The target is a metalloregulator ArsR/SmtB family transcription factor from Gordonia.

Target sequence: MPVVTHLKQRSRHMPCRLLTRHADRARSEQVHYDRLVHMYAHDEVRGWGAQGPSDDVIDAASVLLRMLADPTRMRILWLLGQREYDVATLAEDLQTARPAISQHLAKLKLAGLVQSSKDGRRSVYSLRGLHLHELLTEVFSAADGTAARTGDSCGVMPQTRLC

Starting binder sequence: EEEEEEEEEEEEEEETEEQEELKEELKMLEEEEAQMIEEFQKKIEKEERQGGSGSSRYFDKDHIDFLIELDEQEKEMEAVKKKLKQ

Here is the predicted structure of the unmutated complex.
């Protein structure tokens, strides 16, 4: 059973099939966020084993986490997980100046976490890769358990789906 | 009486001056970051045109180093923001 390589078609919907033919088993250390997507999409046989991921994958994951460790970028990514936005609507919903939102989006795009496309005269942004939203959900769920230490913030039910 | 009013204004000016220096530092850091991003974006776009849109989804070492540099820049900006908040 190919685990890391080939066509991830065995899962229902693979976000990026046919990435590169030589990105199979021998060269997987060069695909950073495709690694993250692969971790979530392939649960039958895991190729990490007890040794864990390669240093290249760990370095890429470290950079990914650095990009996620900003509250405004977390909020942007959460909103983009629900639908597309342009800069103006993100700035309005987050009550943050448009230049700051635009800079965060530029950083996220450089990090490969979001993508943009044209909708008429404006650029709209969306998440790049479906597993990022699931990752953020787990991060927020874990943090909600920690934040609920007083109980005043009503953090008792991490599975409330009213986002 | 009039001197008491001037002393209050001097205290406010001193506080404002220190805050103004921190705000100027933050502004400079933000401008540097924006410039870093813009230059790197232009570099990537130029390489994609020359390379025929090859494997831009792979981050080479220069790209990883750049993202780390961005993170370090943001840490400096956060330190300044913390001083502004007190």
């Amino acid at each position: 059973m190919p685990v890391v390589t080939h066509l991830k078609q065995r899962s229902r919907h693979m976000p990026c099939r046919l990435l590169t033919r030589h990105a199979d088993r021998a060269r997987s250390e060069q695909v950073h966020y495709d690694r993250l997507v692969h971790m979530y999409a392939h649960d039958e046989v895991r190729g990490w084993g007890a040794q864990g991921p390669s240093d290249d994958v760990i370095d890429a994951a470290s950079v990914l986490l650095r990009m996620l460790a900003d509250p405004t970028r977390m909020r942007i990514l959460w909103l983009l997980g629900q639908r597309e936005y342009d800069v103006a609507t993100l700035a309005e919903d987050l009550q943050t100046a448009r230049p700051a939102i635009s800079q965060h989006l530029a950083k996220l795009k450089l990090a490969g976490l979001v993508q943009s496309s044209k909708d008429g005269r404006r650029s709209v942004y969306s998440l790049r890769g479906l597993h990022l939203h699931e990752l953020l959900t787990e991060v927020f769920s874990a943090a909600d358990g920690t934040a609920a230490r007083t109980g005043d913030s009503c953090g008792v039910m991490p599975q409330t789906r009213l986002c | 009486e009039e001197e008491e009013e001037e002393e209050e204004e001097e205290e406010e000016e001193e506080e404002t001056e220190e805050q103004e220096e921190l705000k100027e530092e933050l502004k400079m850091l933000e401008e540097e970051e924006a410039q870093m991003i813009e230059e790197f974006q232009k570099k990537i776009e130029k390489e994609e045109r020359q390379g025929g849109s090859g494997s831009s989804r792979y981050f080479d070492k220069d790209h990883i180093d750049f993202l780390i540099e961005l993170d370090e820049q943001e840490k400096e900006m956060e330190a300044v923001k913390k001083k502004l908040k007190q």

Every structure and outcome here is a computed prediction, and none has been confirmed by experiment.

In the binder, A34 on helix 2 grazes the target's Q103, and F59 in a loop grazes the target's A111. Is A34R+F59E harmful or helpful? Neither, by the prediction, so the starting binder remains the working design. R34 still only brushes Q103, and E59 finds no steady partner. The binder's L67 loses the target's M67, and its R57 comes near the like-charged target R128. Both mutated positions probably had little to lose.

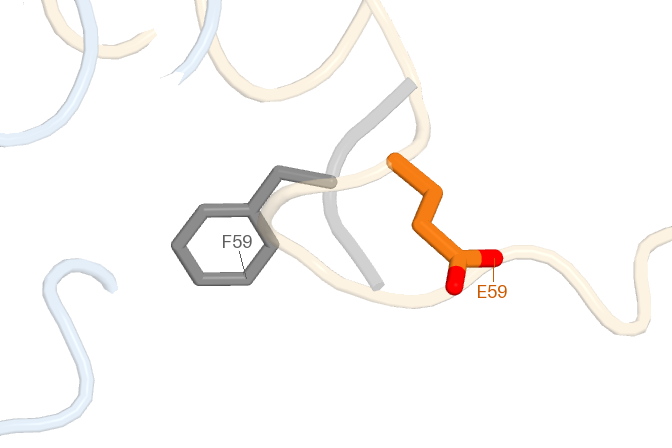
F59E, with the old binder laid onto the new pose and no target residue near enough to draw; close-ups show old side chains in gray, new ones in orange and target residues in blue. Each close-up shows one of several predicted models, with close polar atoms joined by dashes; the discussion ignores those that don't recur across predictions.

The binder's loop residue R57 has no steady contact, while its I68 on helix 3 rests against the target's V63. Does R57K+I68R help or hurt? It hurts predicted binding. K57 stays unengaged, and R68 keeps V63 while adding a salt bridge to the target's D59. These contacts do not explain the decline, but they show that an added salt bridge is no guarantee of improvement.

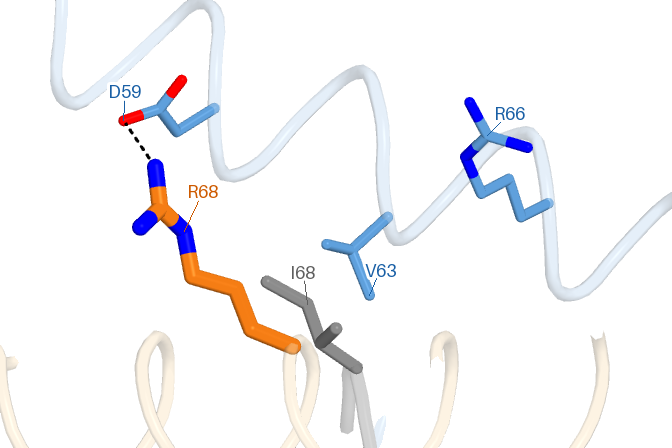
I68R beside the target's D59, V63 and R66.

Q41 on the binder's helix 2 lies against the target's L110. Does changing it along with the unengaged R57, in Q41F+R57N, weaken the interaction? Yes, the modelled interaction weakens. N57 has no steady partner, and F41 spreads over the target's A106, K109 and L110, but the binder's H63 loses its hydrogen bond to the L110 backbone. The bulky ring may disturb the neighboring fit.

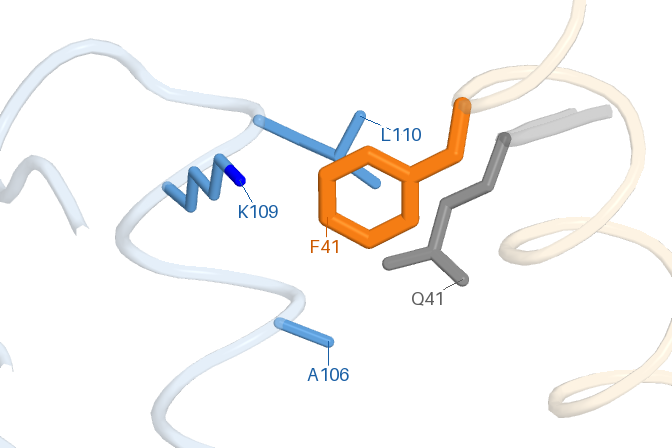
Q41F with the target's A106, K109 and L110.

Take the binder's A34, at the edge of the target's Q103, and its I68, on the target's V63. Does A34H+I68Q improve binding over the working design? No, predicted binding declines. The mutant cannot be placed reliably, so its contacts are unknown. Polar glutamine may cover valine less well than isoleucine does, though the histidine could also be responsible.

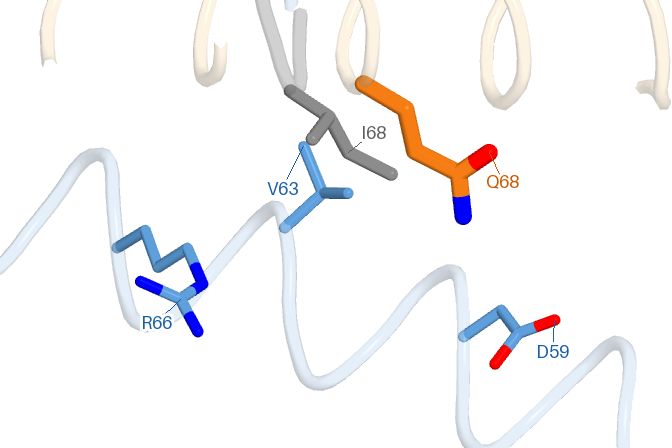
I68Q near the target's D59, V63 and R66.

On the binder's helix 3, I64 brushes the target's V63. E74 forms salt bridges with the target's R73 and K107 and leans on K107, although it also sits near the acidic D70. Is I64Q+E74R harmful or helpful? Very harmful, the prediction suggests. No dependable pose emerges. Charge reversal is the likeliest cause, since arginine would face two positive side chains that glutamate attracted, but the share due to I64Q is unknown.

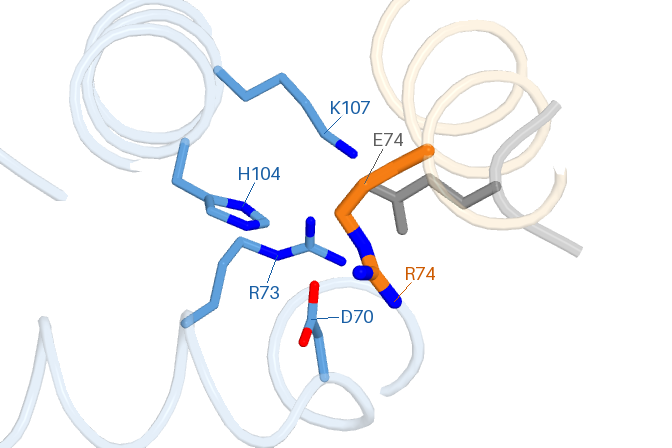
E74R among the target's D70, R73, H104 and K107.

The binder's Q41 sits on the target's L110, and its I64 just reaches the target's V63. Does Q41I+I64Y help or hurt? It is predicted to hurt. The pose is too uncertain to say why, although branched isoleucine and a large tyrosine ring could each be an awkward fit.

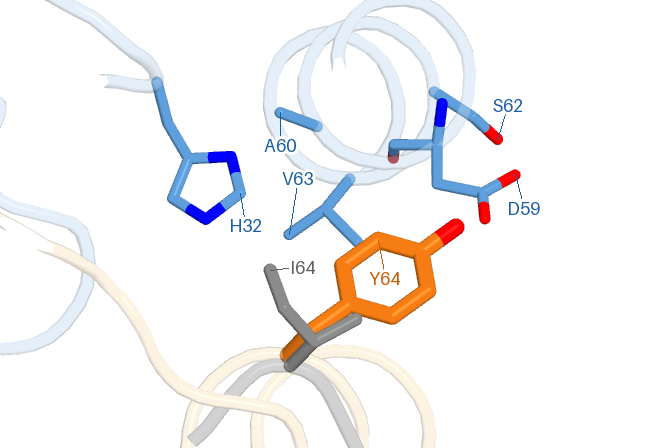
I64Y, laid onto the earlier design's pose, near the target's D59, A60, S62 and V63.

What about pairing the binder's Q41, on the target's L110, with its F59, which skims the target's A111? Does Q41K+F59M weaken the interaction? No, the computed interaction is essentially unaffected, and the working design stays. K41 lightly touches the target's A106 and L110, and M59 skims A111 as before. Long, flexible side chains seem tolerable at these positions.

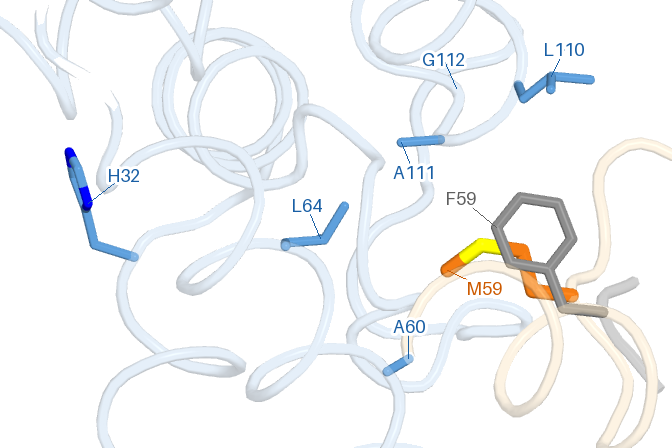
F59M near the target's A60, L110, A111 and G112.

E33 on the binder's helix 2 lies along the target's K107 and forms a salt bridge with it, whereas the binder's loop residue Y58 has no steady contact. Does E33W+Y58F bind better than the working design? No, binding is expected to decline. There is no trustworthy pose to inspect, but tryptophan cannot form a salt bridge, which makes the lost acid a plausible cause.

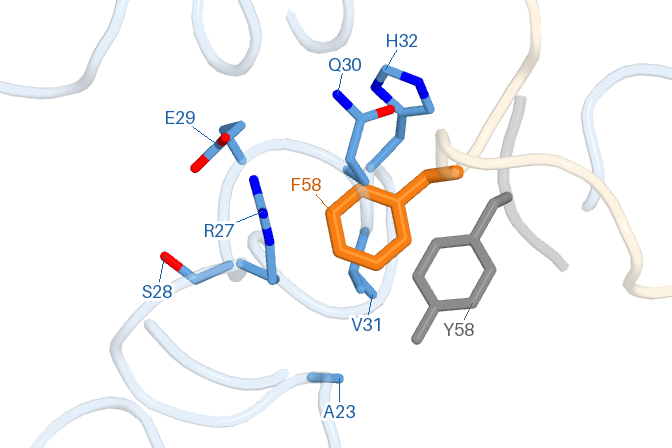
Y58F, laid onto the earlier design's pose, near the target's A23 and R27 through H32.

Two residues on the binder's helix 3 make only glancing contact, I64 with the target's V63 and L70 with the target's K107. Is I64G+L70Q harmful or helpful? Harmful, according to the prediction. This mutant's placement is also uncertain. Glycine tends to destabilize helices and both mutations remove hydrophobic surface, so the cost may lie partly in the binder's own fold.

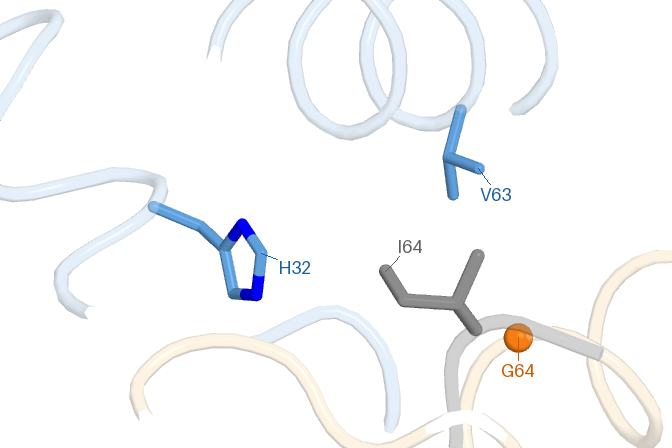
I64G, laid onto the earlier design's pose, with the target's H32 and V63.

L67 on the binder's helix 3 sits in a hydrophobic patch formed by the target's V63, M67, L110 and A111, and the binder's F59 grazes A111. Does F59Y+L67F help or hurt? It helps predicted binding, and this mutant becomes the working design. F67 meets the same target residues, perhaps filling the patch more fully. Y59 settles against the target's A60, and the binder's Y58 now reaches A111. The gain comes even though the binder's H63 loses its hydrogen bond to L110 and its I68 slips off V63. Either aromatic, or both, could account for it.

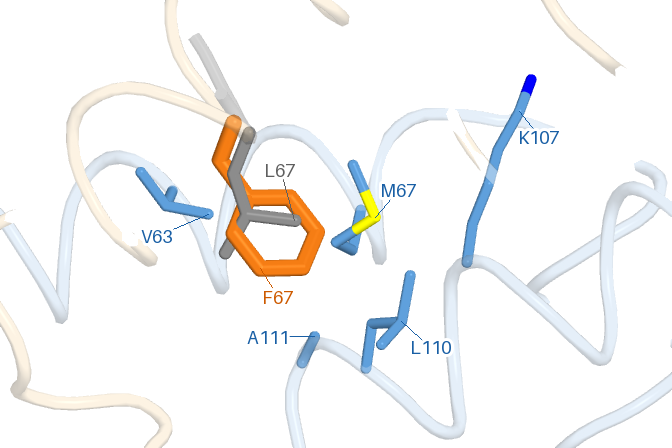
L67F amid the target's V63, M67, K107, L110 and A111.

In this working design, E33 and I37 on helix 2 both lie against the target's K107, and E33 forms a salt bridge with it. Does E33D+I37V weaken the interaction? No, the modelled interaction tightens, and both mutations join the working design. D33 keeps the salt bridge and adds hydrogen bonds to the target's Q103, including one through backbone, while V37 touches both Q103 and K107. Each side chain is one carbon smaller but chemically similar, which may let the helix nestle closer.

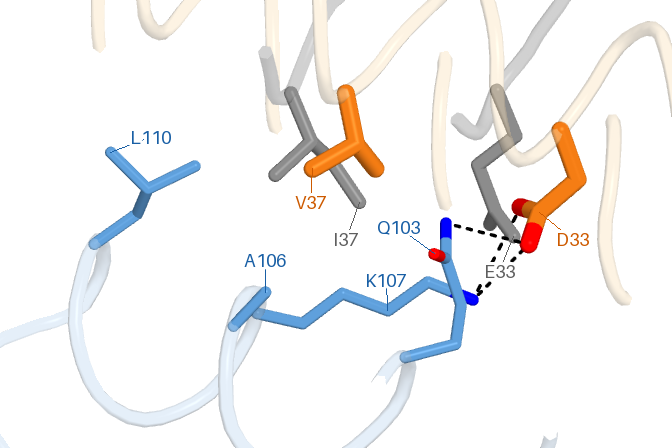
E33D+I37V with the target's Q103, A106, K107 and L110.

The binder's A34 still grazes the target's Q103, and its F66 on helix 3 covers the target's L110. Does A34S+F66I improve on the working design? No, predicted binding falls sharply. S34 touches Q103 as lightly as alanine did, but I66 has no steady contact. The pose shifts, bringing the binder's I64 onto the target's A60 and its E74 onto the target's K107. Losing the ring's reach to L110 is the likelier cause.

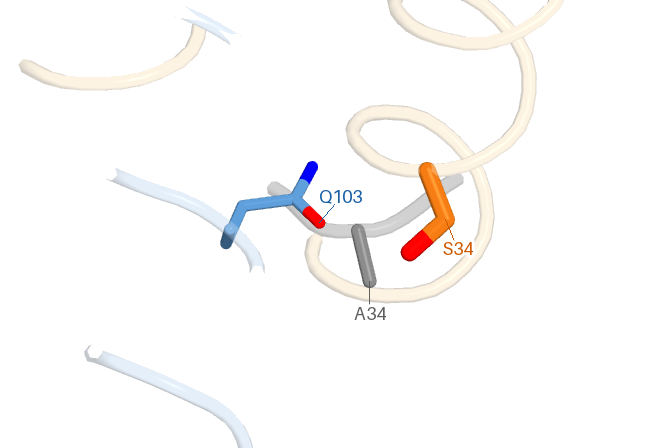
A34S beside the target's Q103.

The binder's V37 rests on the target's Q103 and K107. Its Y59, in the working design, lies on the target's A60 and V63 and hydrogen bonds to the A111 backbone. Is V37A+Y59F harmful or helpful? Strongly harmful, in the prediction. A37 loses steady contact, and F59, lacking the hydroxyl, only brushes A60. As the pose shifts, the binder's D33 loses its hydrogen bonds to Q103 and its Q41 leaves the target's L110. New helix 3 contacts with the target's V63, R66 and K107 do not compensate. Trimming both positions probably removes support at separate parts of the interface.

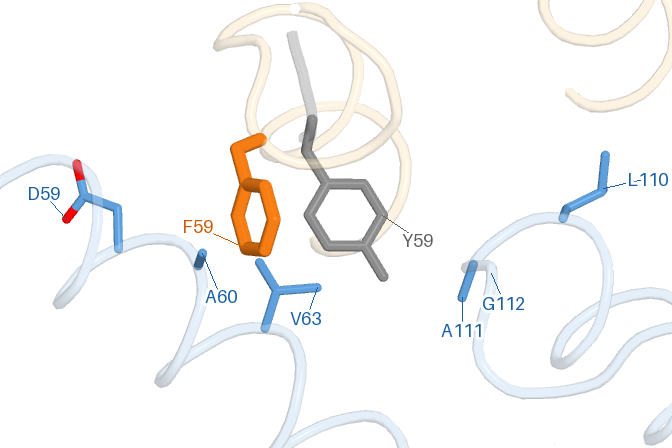
Y59F near the target's D59, A60, V63, L110 and A111.

Consider the binder's A34, skimming the target's Q103, together with its V37, set against Q103 and the target's K107. Does A34Q+V37Q help or hurt? It hurts predicted binding badly. The binder adopts a different pose, in which Q34 has no steady partner and Q37 hydrogen bonds to Q103 without valine's packing. Both this mutant and the V37A mutant suggest that position 37 needs enough nonpolar bulk to touch the target, though neither changes it alone.

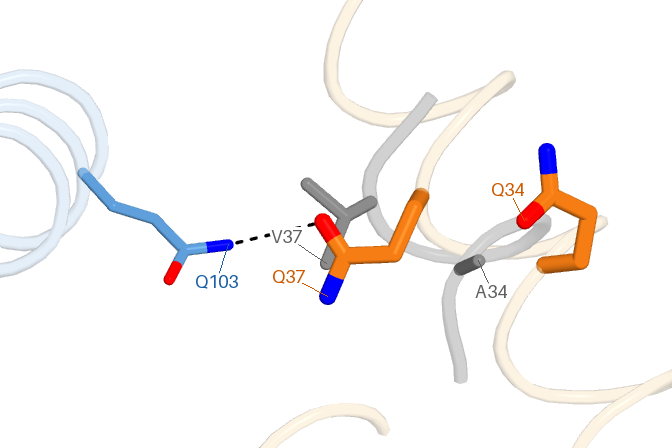
A34Q+V37Q and the target's Q103, with the old binder laid onto the new pose.

The binder's D33 hydrogen bonds to the target's Q103 and pairs with the target's K107, on which the binder's L70 now also rests. Does D33V+L70M weaken the interaction? Yes, it is computed to weaken it. M70 keeps K107 and reaches the target's M67, but V33 merely grazes its former partners, and the binder's V37 loses Q103. The extra hydrophobic contact probably cannot repay the lost hydrogen bonds and salt bridge.

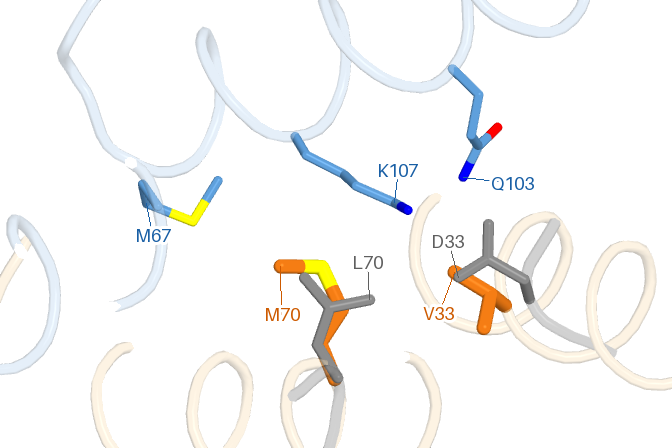
D33V+L70M with the target's M67, Q103 and K107.

The binder's F67 spans the target's V63, M67, L110 and A111, while its A34 brushes the target's Q103. Does A34I+F67V bind better than the working design? No, modelled binding declines. I34 remains peripheral, and V67 keeps the rest of the patch but falls short of L110. The binder's I68 regains V63, while its V37 leaves Q103 and its I64 leaves the target's D59. Valine is probably too small to fill the patch.

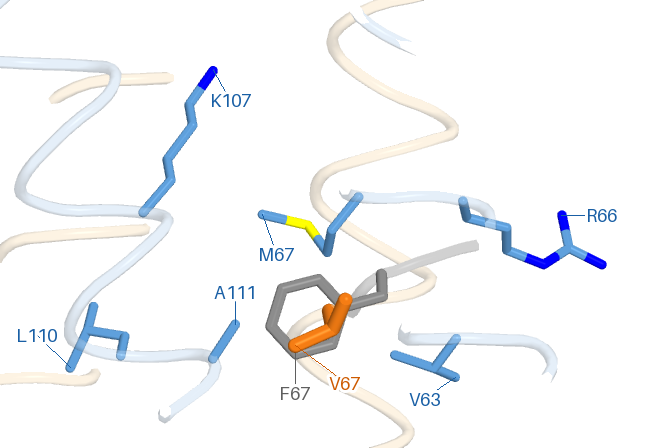
F67V among the target's V63, R66, M67, K107, L110 and A111.

On helix 3 of the working design, I64 lies against the target's acidic D59, and I68 just touches the target's R66. Is I64K+I68R harmful or helpful? Helpful, by the prediction, and this mutant becomes the working design. K64 keeps the packing on D59 and adds a salt bridge, as suits a side chain with a hydrocarbon stem and a charged tip. R68 only brushes R66, and the binder's D71 loses its salt bridge to that residue. The lysine looks the likelier source of the gain, especially as I68R appeared in an earlier mutant that fared worse, but it was never tested alone.

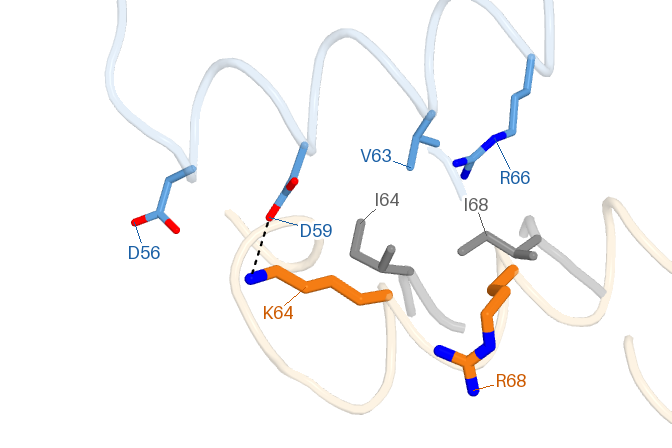
I64K+I68R near the target's D56, D59, V63 and R66.

This is the best design of the run. It carries E33D+I37V+F59Y+I64K+L67F+I68R, has a confidently modelled interface and is predicted to bind far better than the starting binder.

Final binder sequence: EEEEEEEEEEEEEEETEEQEELKEELKMLEEEDAQMVEEFQKKIEKEERQGGSGSSRYYDKDHKDFFRELDEQEKEMEAVKKKLKQ

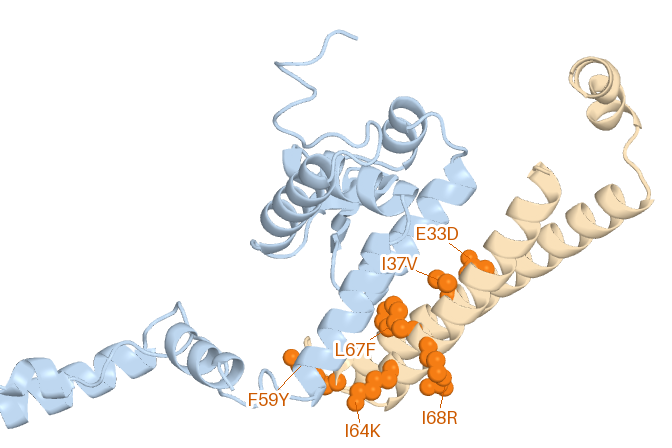
The final complex, with the target in pale blue, the binder in pale orange and the side chains that differ from the start as orange spheres.

So what does this target want from a binder? Because every mutant changed two residues, the roles of single positions are inferences. The predictions favor a hydrophobic center, with phenylalanine at binder position 67 on the target's V63, M67, L110 and A111, and the binder's F66, F40 and Q41 gathered around L110. They also favor tyrosine at binder position 59, although its contacts are not among the steady ones in the final model.

Around that center, the predictions favor complementary charges: an acid at binder position 33 for the target's K107, preferably aspartate that also hydrogen bonds to Q103, glutamate at 74 for the target's R73 and K107, and lysine at 64 for the target's D59. A compact valine at binder position 37 suits the target's Q103 and K107, with the binder's L70 also resting on K107.

The predictions argue against removing or reversing the acids at binder positions 33 and 74, shrinking the aromatics at 66 and 67, and putting alanine or glutamine at 37. No mutant altered at position 34 improved, and an added contact often failed to pay when an established one was lost.